# Mutations in a minibinder against a Mixta CdiI immunity protein

A helical isoleucine sits at the heart of this site on the CdiI immunity protein from Mixta, with aromatic and acidic side chains around it. A 75-residue minibinder meets this surface with its first and third helices. All structures and binding effects here are computed, not measured, and may be mistaken.

Target: MSNENYPSMREFFDIIWGPTSSDSFGFSYPEMVSTYINSVGRDEYLDYIIADIDKFLKEHPENASASVAFDALFSLPGFSLRFPPTLTVFLTWLSSYLKELAQQ

Starting binder, the first working design: SFLNLSALETIIIANLIKYLMELIKEVVPPEDNAPLKTVQEIGERFRRNGGKITEEDLETLKRLLKEMEKIRRAQ

Predicted complex (target, then binder):
């Protein structure tokens, strides 16, 4: 089911990790994120991605509820577990990293 | 001429093409097939050329993504 609450966050993960990708193909997550931003995503839509991530974290401050919501967003049980050390810690880092990339 | 893509860039572009075709189907009426046809033709060239893309085709994908996302957010 399409979820209109975080459309730019969903797009970001779908393009970087693909709809059915099983792993990262040996790339680090900072490398994957920076490659996306430098090839596709450096414009006003980066701000939309950041806003969606921050909204998601505000609405789901505890990792257990965030993990359930994230997996449901992608209809993919266990997807949240691919993002160590926990999904909320990962998303917090990701928001900060994207903000740094946006200022470059 | 073809861009010199890393393996990761190639994967991301393949995912972008797939995502964009689905987004177009979601937000564009089926009687307006021009955007979908454009992306399908880029996808066919990409596959036929072994995962290579011209700068022009990549810029077209990026422009269409922005346009389709704008339409989706307005709906």
């Amino acid at each position: 089911m399409s979820n209109e609450n975080y459309p730019s966050m969903r797009e970001f993960f779908d393009i970087i990790w693909g709809p059915t990708s099983s792993d990262s193909f040996g790339f680090s997550y900072p490398e994957m994120v920076s490659t996306y931003i430098n090839s596709v995503g450096r414009d006003e839509y980066l701000d939309y991605i950041i806003a969606d991530i921050d909204k998601f974290l505000k609405e789901h401050p505890e990792n257990a509820s965030a993990s359930v919501a994230f997996d449901a967003l992608f209809s993919l049980p266990g997807f949240s577990l691919r993002f160590p050390p926990t999904l909320t810690v990962f998303l917090t880092w990701l928001s900060s990293y994207l903000k740094e990339l946006a200022q470059q | 001429s073809f861009l010199n893509l890393s393996a990761l860039e190639t994967i991301i572009i393949a995912n972008l093409i797939k995502y964009l075709m689905e987004l177009i189907k979601e937000v564009v009426p089926p009687e307006d097939n021009a955007p979908l046809k454009t992306v399908q033709e880029i996808g066919e060239r990409f596959r036929r050329n072994g995962g290579k893309i011209t700068e022009e085709d990549l810029e077209t994908l990026k422009r269409l993504l922005k346009e389709m996302e704008k339409i989706r957010r307005a709906q």

## Round 1: p.Lys18Ile and p.Arg73Thr

Binder Lys18 grazes target Pro19, while binder Arg73 hydrogen-bonds to target Ser8 and rests on Tyr48. The variant should bind far less tightly and is dropped. It has no reliable pose, leaving the cause open.

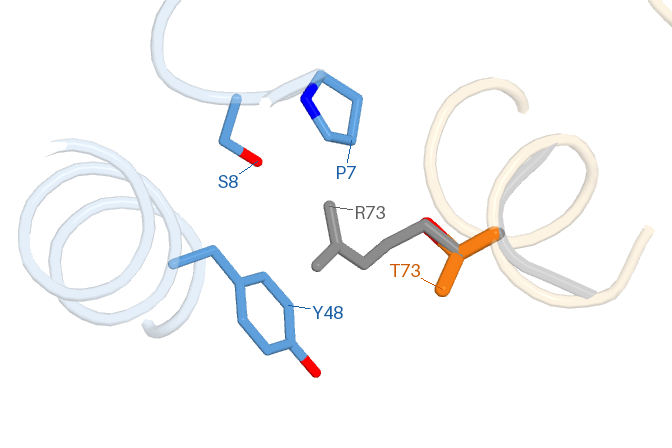
Here p.Arg73Thr is overlaid on the earlier pose near target Ser8 and Tyr48, with the old side chain gray, the new orange and target residues blue. Each close-up shows one of several predicted models, with close polar atoms joined by dashes; the text goes by what most predictions agree on, which may be fewer bonds.

## Round 2: p.Asn15Tyr and p.Lys62Asn

Binder Asn15 lies against target Ile15 and hydrogen-bonds to its backbone; binder Lys62 touches target Val40. This pair is probably a much worse binder and is set aside. No dependable pose emerges, but tyrosine may be too large for that backbone bond.

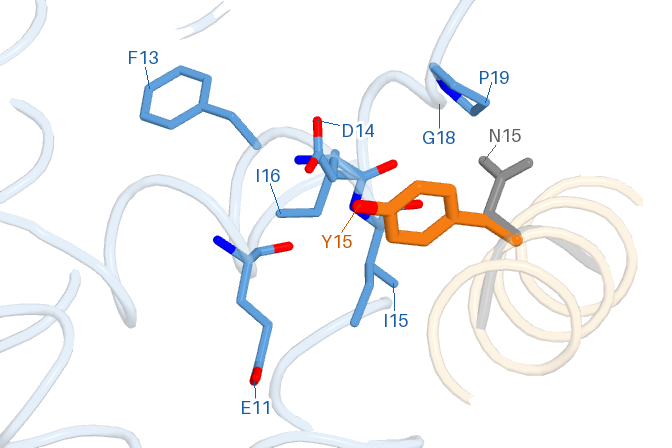
The p.Asn15Tyr mutation is overlaid on the earlier pose near target Asp14, Ile15 and Ile16.

## Round 3: p.Leu8Lys and p.Lys66Met

Binder Leu8 nestles among target Phe27, Glu31, Met32 and Thr35. Binder Lys66 forms a salt bridge with target Asp43 and contacts Tyr45. With both mutations installed, the binder is predicted to be inferior, so neither stays. The pose is uncertain; charge in a largely greasy patch or the removed salt bridge could be responsible.

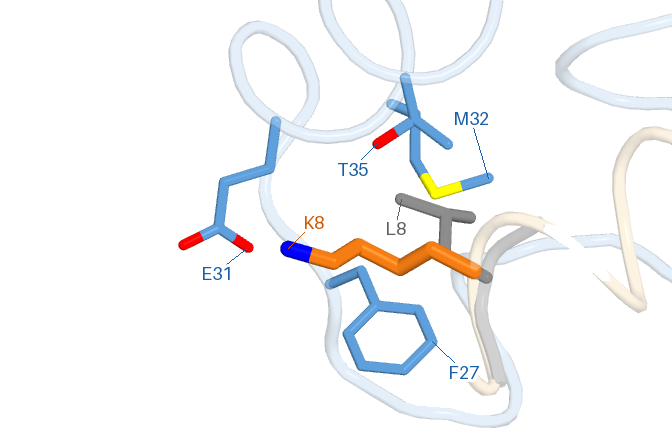
The p.Leu8Lys mutation appears with target Phe27, Glu31, Met32 and Thr35.

## Round 4: p.Ile12Phe and p.Arg73Pro

Binder Ile12 sits against target Thr35 and Tyr36, and binder Arg73 reaches target Ser8 and Tyr48. The change is expected to hurt binding badly and is discarded. Without a trustworthy pose, crowding by phenylalanine and helix disruption by proline remain guesses.

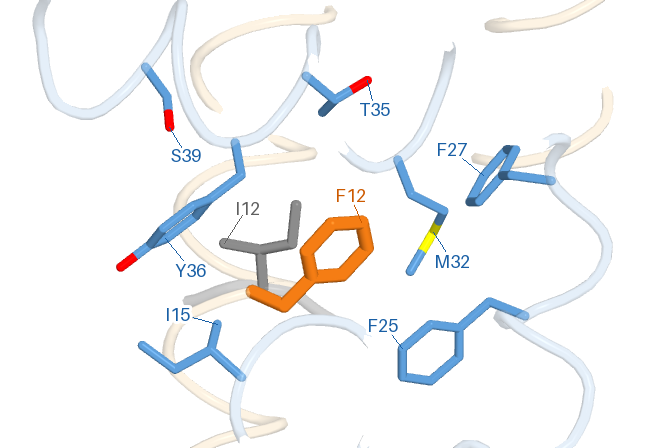
The p.Ile12Phe mutation appears with target Met32, Thr35 and Tyr36.

## Round 5: p.Ile11Asn and p.Asn15Leu

Binder Ile11 leans on target Phe25, and binder Asn15 bonds to the target's Ile15 backbone. Introduced together, these mutations sharply impair predicted binding and are dropped. The pose is unresolved, but leucine's side chain cannot hydrogen-bond, which may matter.

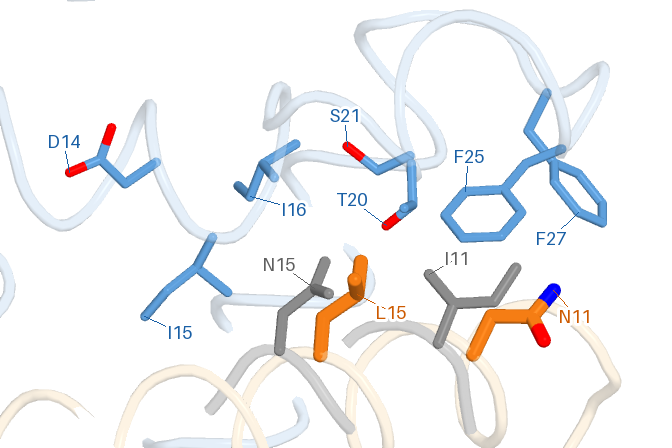
The p.Asn15Leu and p.Ile11Asn mutations appear with target Ile15 and Phe25.

## Round 6: p.Leu16Phe and p.Lys70Leu

Binder Leu16 contacts target Ile15 and Val40, while binder Lys70 brushes target Tyr45. The computed verdict is much worsened binding, and the starting design stands. No credible pose results; the ring may fit poorly in leucine's space.

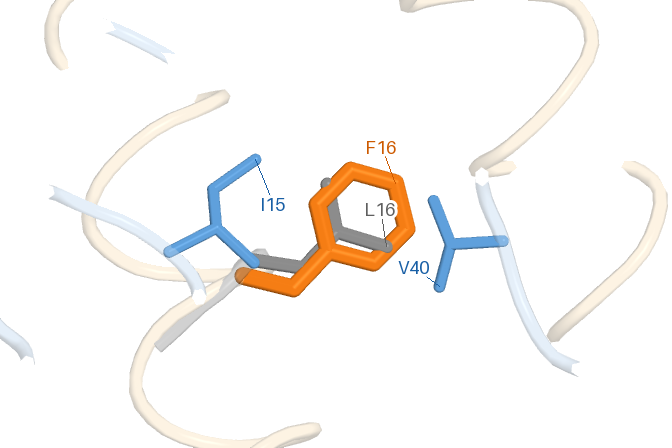
The p.Leu16Phe mutation is overlaid on the earlier pose near target Ile15 and Val40.

## Round 7: p.Glu26Arg and p.Glu69Tyr

Binder Glu26 lies near target Glu4, and binder Glu69 touches target Glu11 and Tyr45. The variant should bind far more tightly and becomes the working design. Tyr69 settles against target Tyr45 and Tyr48, while binder Arg73 leaves Tyr48. Relief of acid-to-acid repulsion is a likely reason, although Arg26 now approaches a like charge in target Arg10.

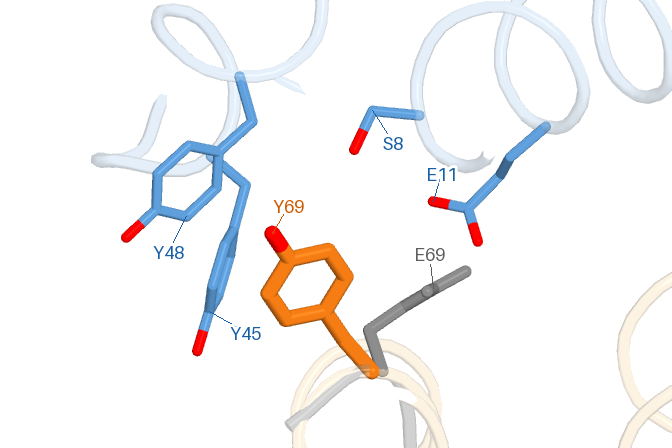
The p.Glu69Tyr mutation appears with target Glu11, Tyr45 and Tyr48.

## Round 8: p.Glu9Ala and p.Arg26Leu

Binder Glu9 rests on target Thr35, and binder Arg26 is near target Arg10. This is probably a worse binder and is not kept. Both replacements merely skim the target. Hydrogen bonds from binder Asn15 to target Thr20 and binder Lys62 to the target's Ser39 backbone disappear, suggesting a looser fit.

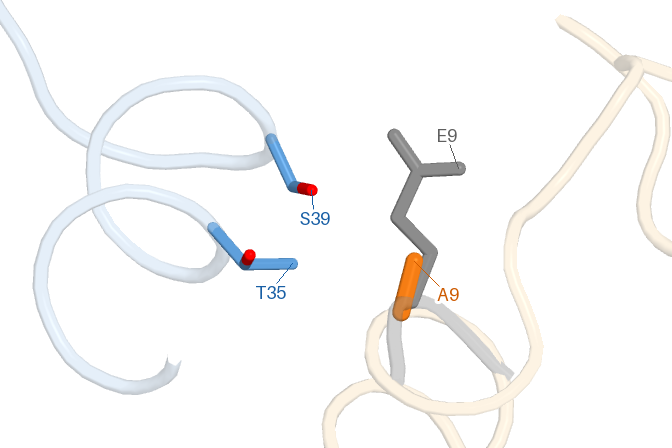
The p.Glu9Ala mutation appears with target Thr35 and Ser39.

## Round 9: p.Leu8Asn and p.Tyr69Met

Binder Leu8 occupies the target's Phe27 and Met32 patch; binder Tyr69 meets target Tyr45 and Tyr48. With these mutations installed, the binder is expected to prove far inferior, and both are dropped. Met69 reaches target Pro7, Ser8, Glu11 and Tyr45, but Asn8 retains only Phe27, and binder Ile11 leaves target Phe25. Lost packing along the first helix plausibly contributes.

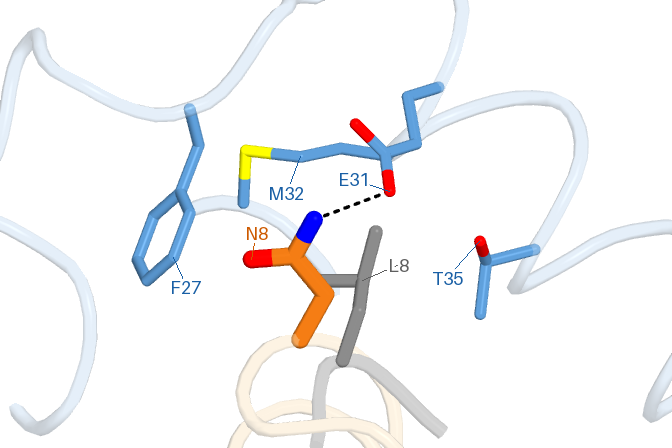
The p.Leu8Asn mutation appears with target Phe27, Glu31, Met32 and Thr35.

## Round 10: p.Glu9Phe and p.Tyr19Asn

Binder Glu9 touches target Thr35. Binder Tyr19 covers target Asp14 and Ile15 and hydrogen-bonds to Glu11. The change greatly hurts predicted binding and is rejected. Phe9 contacts target Thr35 and Ser39, while Asn19 bonds to target Ser21 and the Asp14 backbone but loses Glu11. These additions may not replace the ring's reach.

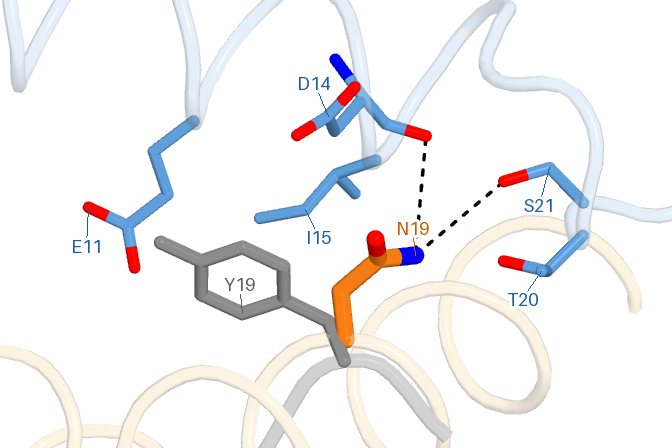
The p.Tyr19Asn mutation appears with target Glu11, Asp14, Ile15 and Ser21.

## Round 11: p.Leu8Gly and p.Ile11Leu

Binder Leu8 and Ile11 meet target Phe27 and Phe25, respectively. Introduced into the working design, the mutations are predicted to impair binding severely and are discarded. No firm pose emerges, though glycine would vacate the patch and could loosen the helix.

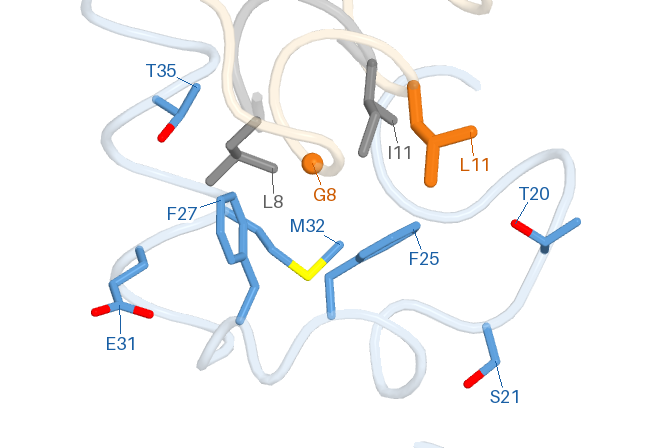
The p.Leu8Gly and p.Ile11Leu mutations appear with target Phe25, Phe27 and Met32.

## Round 12: p.Glu22Arg and p.Tyr69Arg

Binder Glu22 has no stable target contact, and binder Tyr69 lies against target Tyr45 and Tyr48. The computed verdict is much improved binding, making this the working design. Arg22 forms a salt bridge with target Asp14, and Arg69 bridges target Glu11 and Asp43 while still touching Tyr45. Binder Arg72 gains target Pro7 and Tyr45. Charge complementarity probably explains the gain, though neither mutation is tested alone.

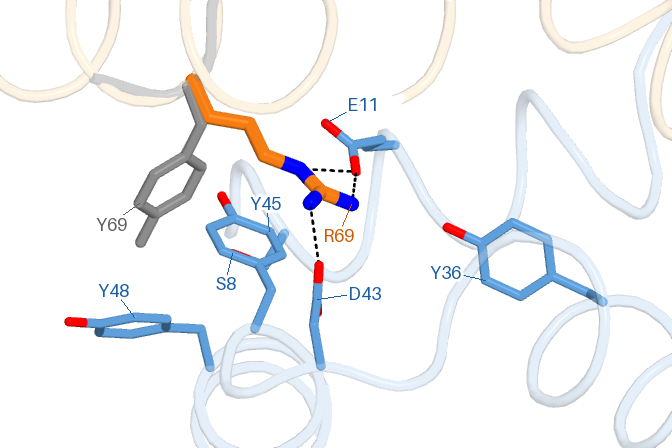
The p.Tyr69Arg mutation appears with target Glu11, Asp43 and Tyr45.

## Round 13: p.Leu8Phe and p.Lys18Met

Binder Leu8 fills its patch around target Met32, and binder Lys18 grazes target Thr20. The variant should bind less tightly, so the working design stands. Met18 gains target Pro19 and Thr20, but Phe8 loses target Glu31, and binder Leu16 leaves target Ile15. Shape may matter at position 8 as well as hydrophobicity.

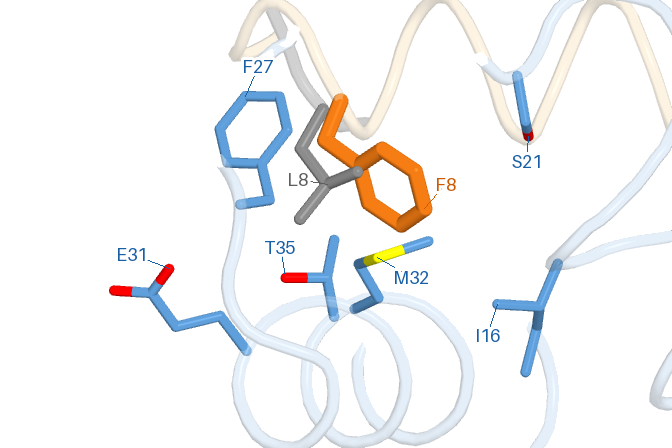
The p.Leu8Phe mutation appears with target Phe27, Glu31, Met32 and Thr35.

## Round 14: p.Leu16Glu and p.Arg69Tyr

Binder Leu16 touches target Ile15 and Val40; binder Arg69 pairs with target Glu11 and Asp43. This is probably a far worse binder and is dropped. Glu16 contacts target Tyr36 instead, and Tyr69 touches target Glu11 and Tyr45 without salt bridges. Lost charge pairing and an acid in a nonpolar spot could both contribute.

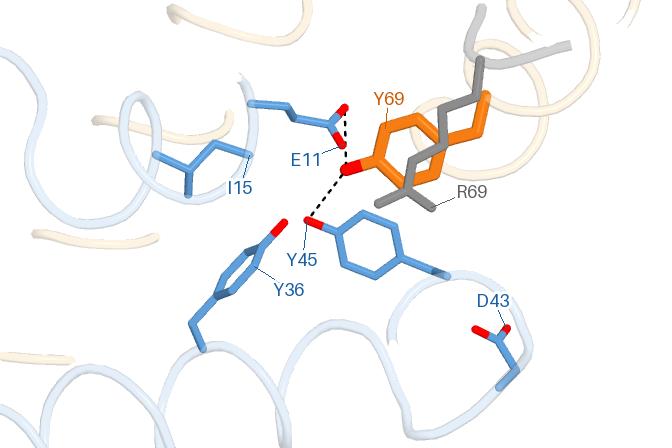
The p.Arg69Tyr mutation appears with target Glu11, Asp43 and Tyr45.

## Round 15: p.Leu65His and p.Arg72Tyr

Binder Leu65 brushes target Glu11. Binder Arg72 forms a salt bridge with that glutamate, touches target Pro7 and hydrogen-bonds to Tyr45. With both mutations installed, the binder is predicted to be inferior, and neither is kept. His65 hydrogen-bonds to target Glu11 and Tyr72 to target Glu4, apparently too little to replace arginine's contacts.

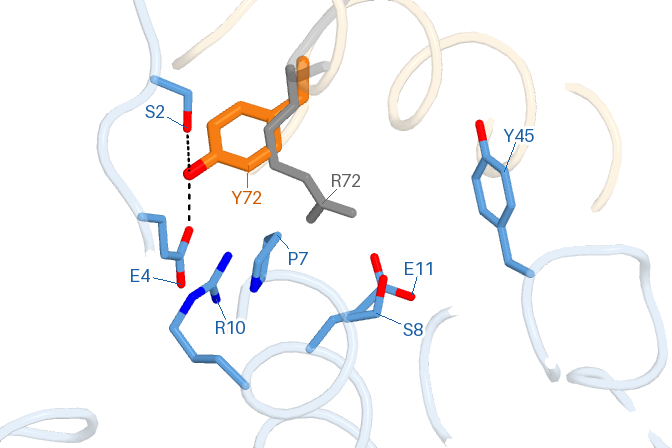
The p.Arg72Tyr mutation appears with target Glu4, Pro7, Glu11 and Tyr45.

## Round 16: p.Ile11Arg and p.Ile12Leu

Binder Ile11 contacts target Ser21 and Phe25, and binder Ile12 contacts target Thr35 and Tyr36. The change is roughly neutral for predicted binding and is not adopted. Arg11 keeps Phe25 and bonds to the target's Asp23 and Ser24 backbone, while Leu12 adds target Ile16. Binder Leu16 loses target Ile15 and Val40, so gains and losses may cancel.

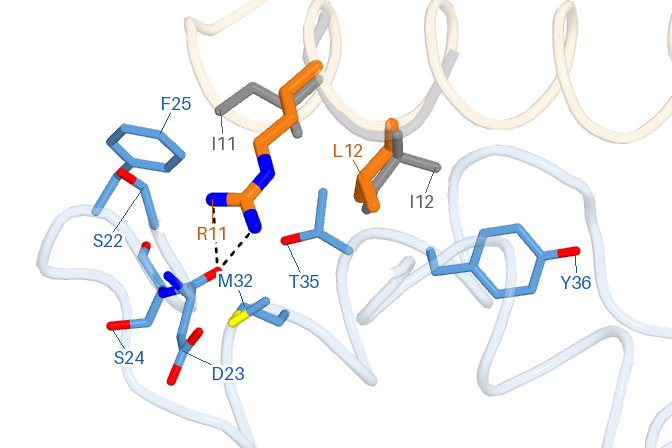
The p.Ile12Leu and p.Ile11Arg mutations appear with target Asp23, Ser24, Phe25, Thr35 and Tyr36.

## Round 17: p.Ile11Gln and p.Arg26Glu

Binder Ile11 rests on target Ser21 and Phe25, and binder Arg26 now pairs with target Glu4. Introduced together, the mutations have little predicted effect, and the working design stays. Gln11 preserves the packing and hydrogen-bonds to Ser21, while Glu26 has no lasting contact. The Glu4 salt bridge may be dispensable, or glutamine may compensate.

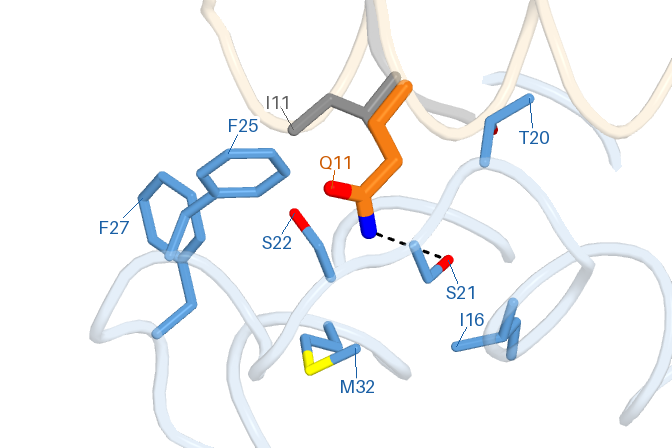
The p.Ile11Gln mutation appears with target Ser21 and Phe25.

## What the target wants

The best design comes from round 12 and carries p.Glu22Arg, p.Glu26Arg and p.Glu69Arg. It has a confidently modelled interface and is predicted to bind far better than the start.

Final binder: SFLNLSALETIIIANLIKYLMRLIKRVVPPEDNAPLKTVQEIGERFRRNGGKITEEDLETLKRLLKEMRKIRRAQ

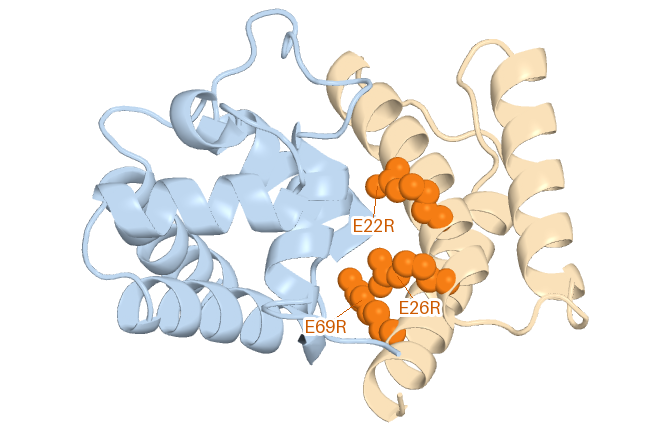
The final complex shows the target in pale blue, the binder in pale orange and the mutated side chains as orange spheres.

Because mutations come in pairs, individual preferences are inferences. On the binder's first helix, the predictions favor Leu8 against target Phe27 and Met32, isoleucine or leucine at 12 against target Tyr36, and Leu16 against target Ile15 and Val40. They also favor Asn15 for its hydrogen bond to the target's Ile15 backbone and Tyr19 for its reach to target Glu11. Binder position 11 appears to accept long polar side chains that still touch target Phe25.

Toward the target's acidic Glu11, Asp14 and Asp43, the predictions favor arginines at binder positions 22, 69 and 72, with weaker support for one at 26. They argue against acids facing that cluster, proline or glycine in the binding helices, and added rings or charges at binder positions 8 and 16.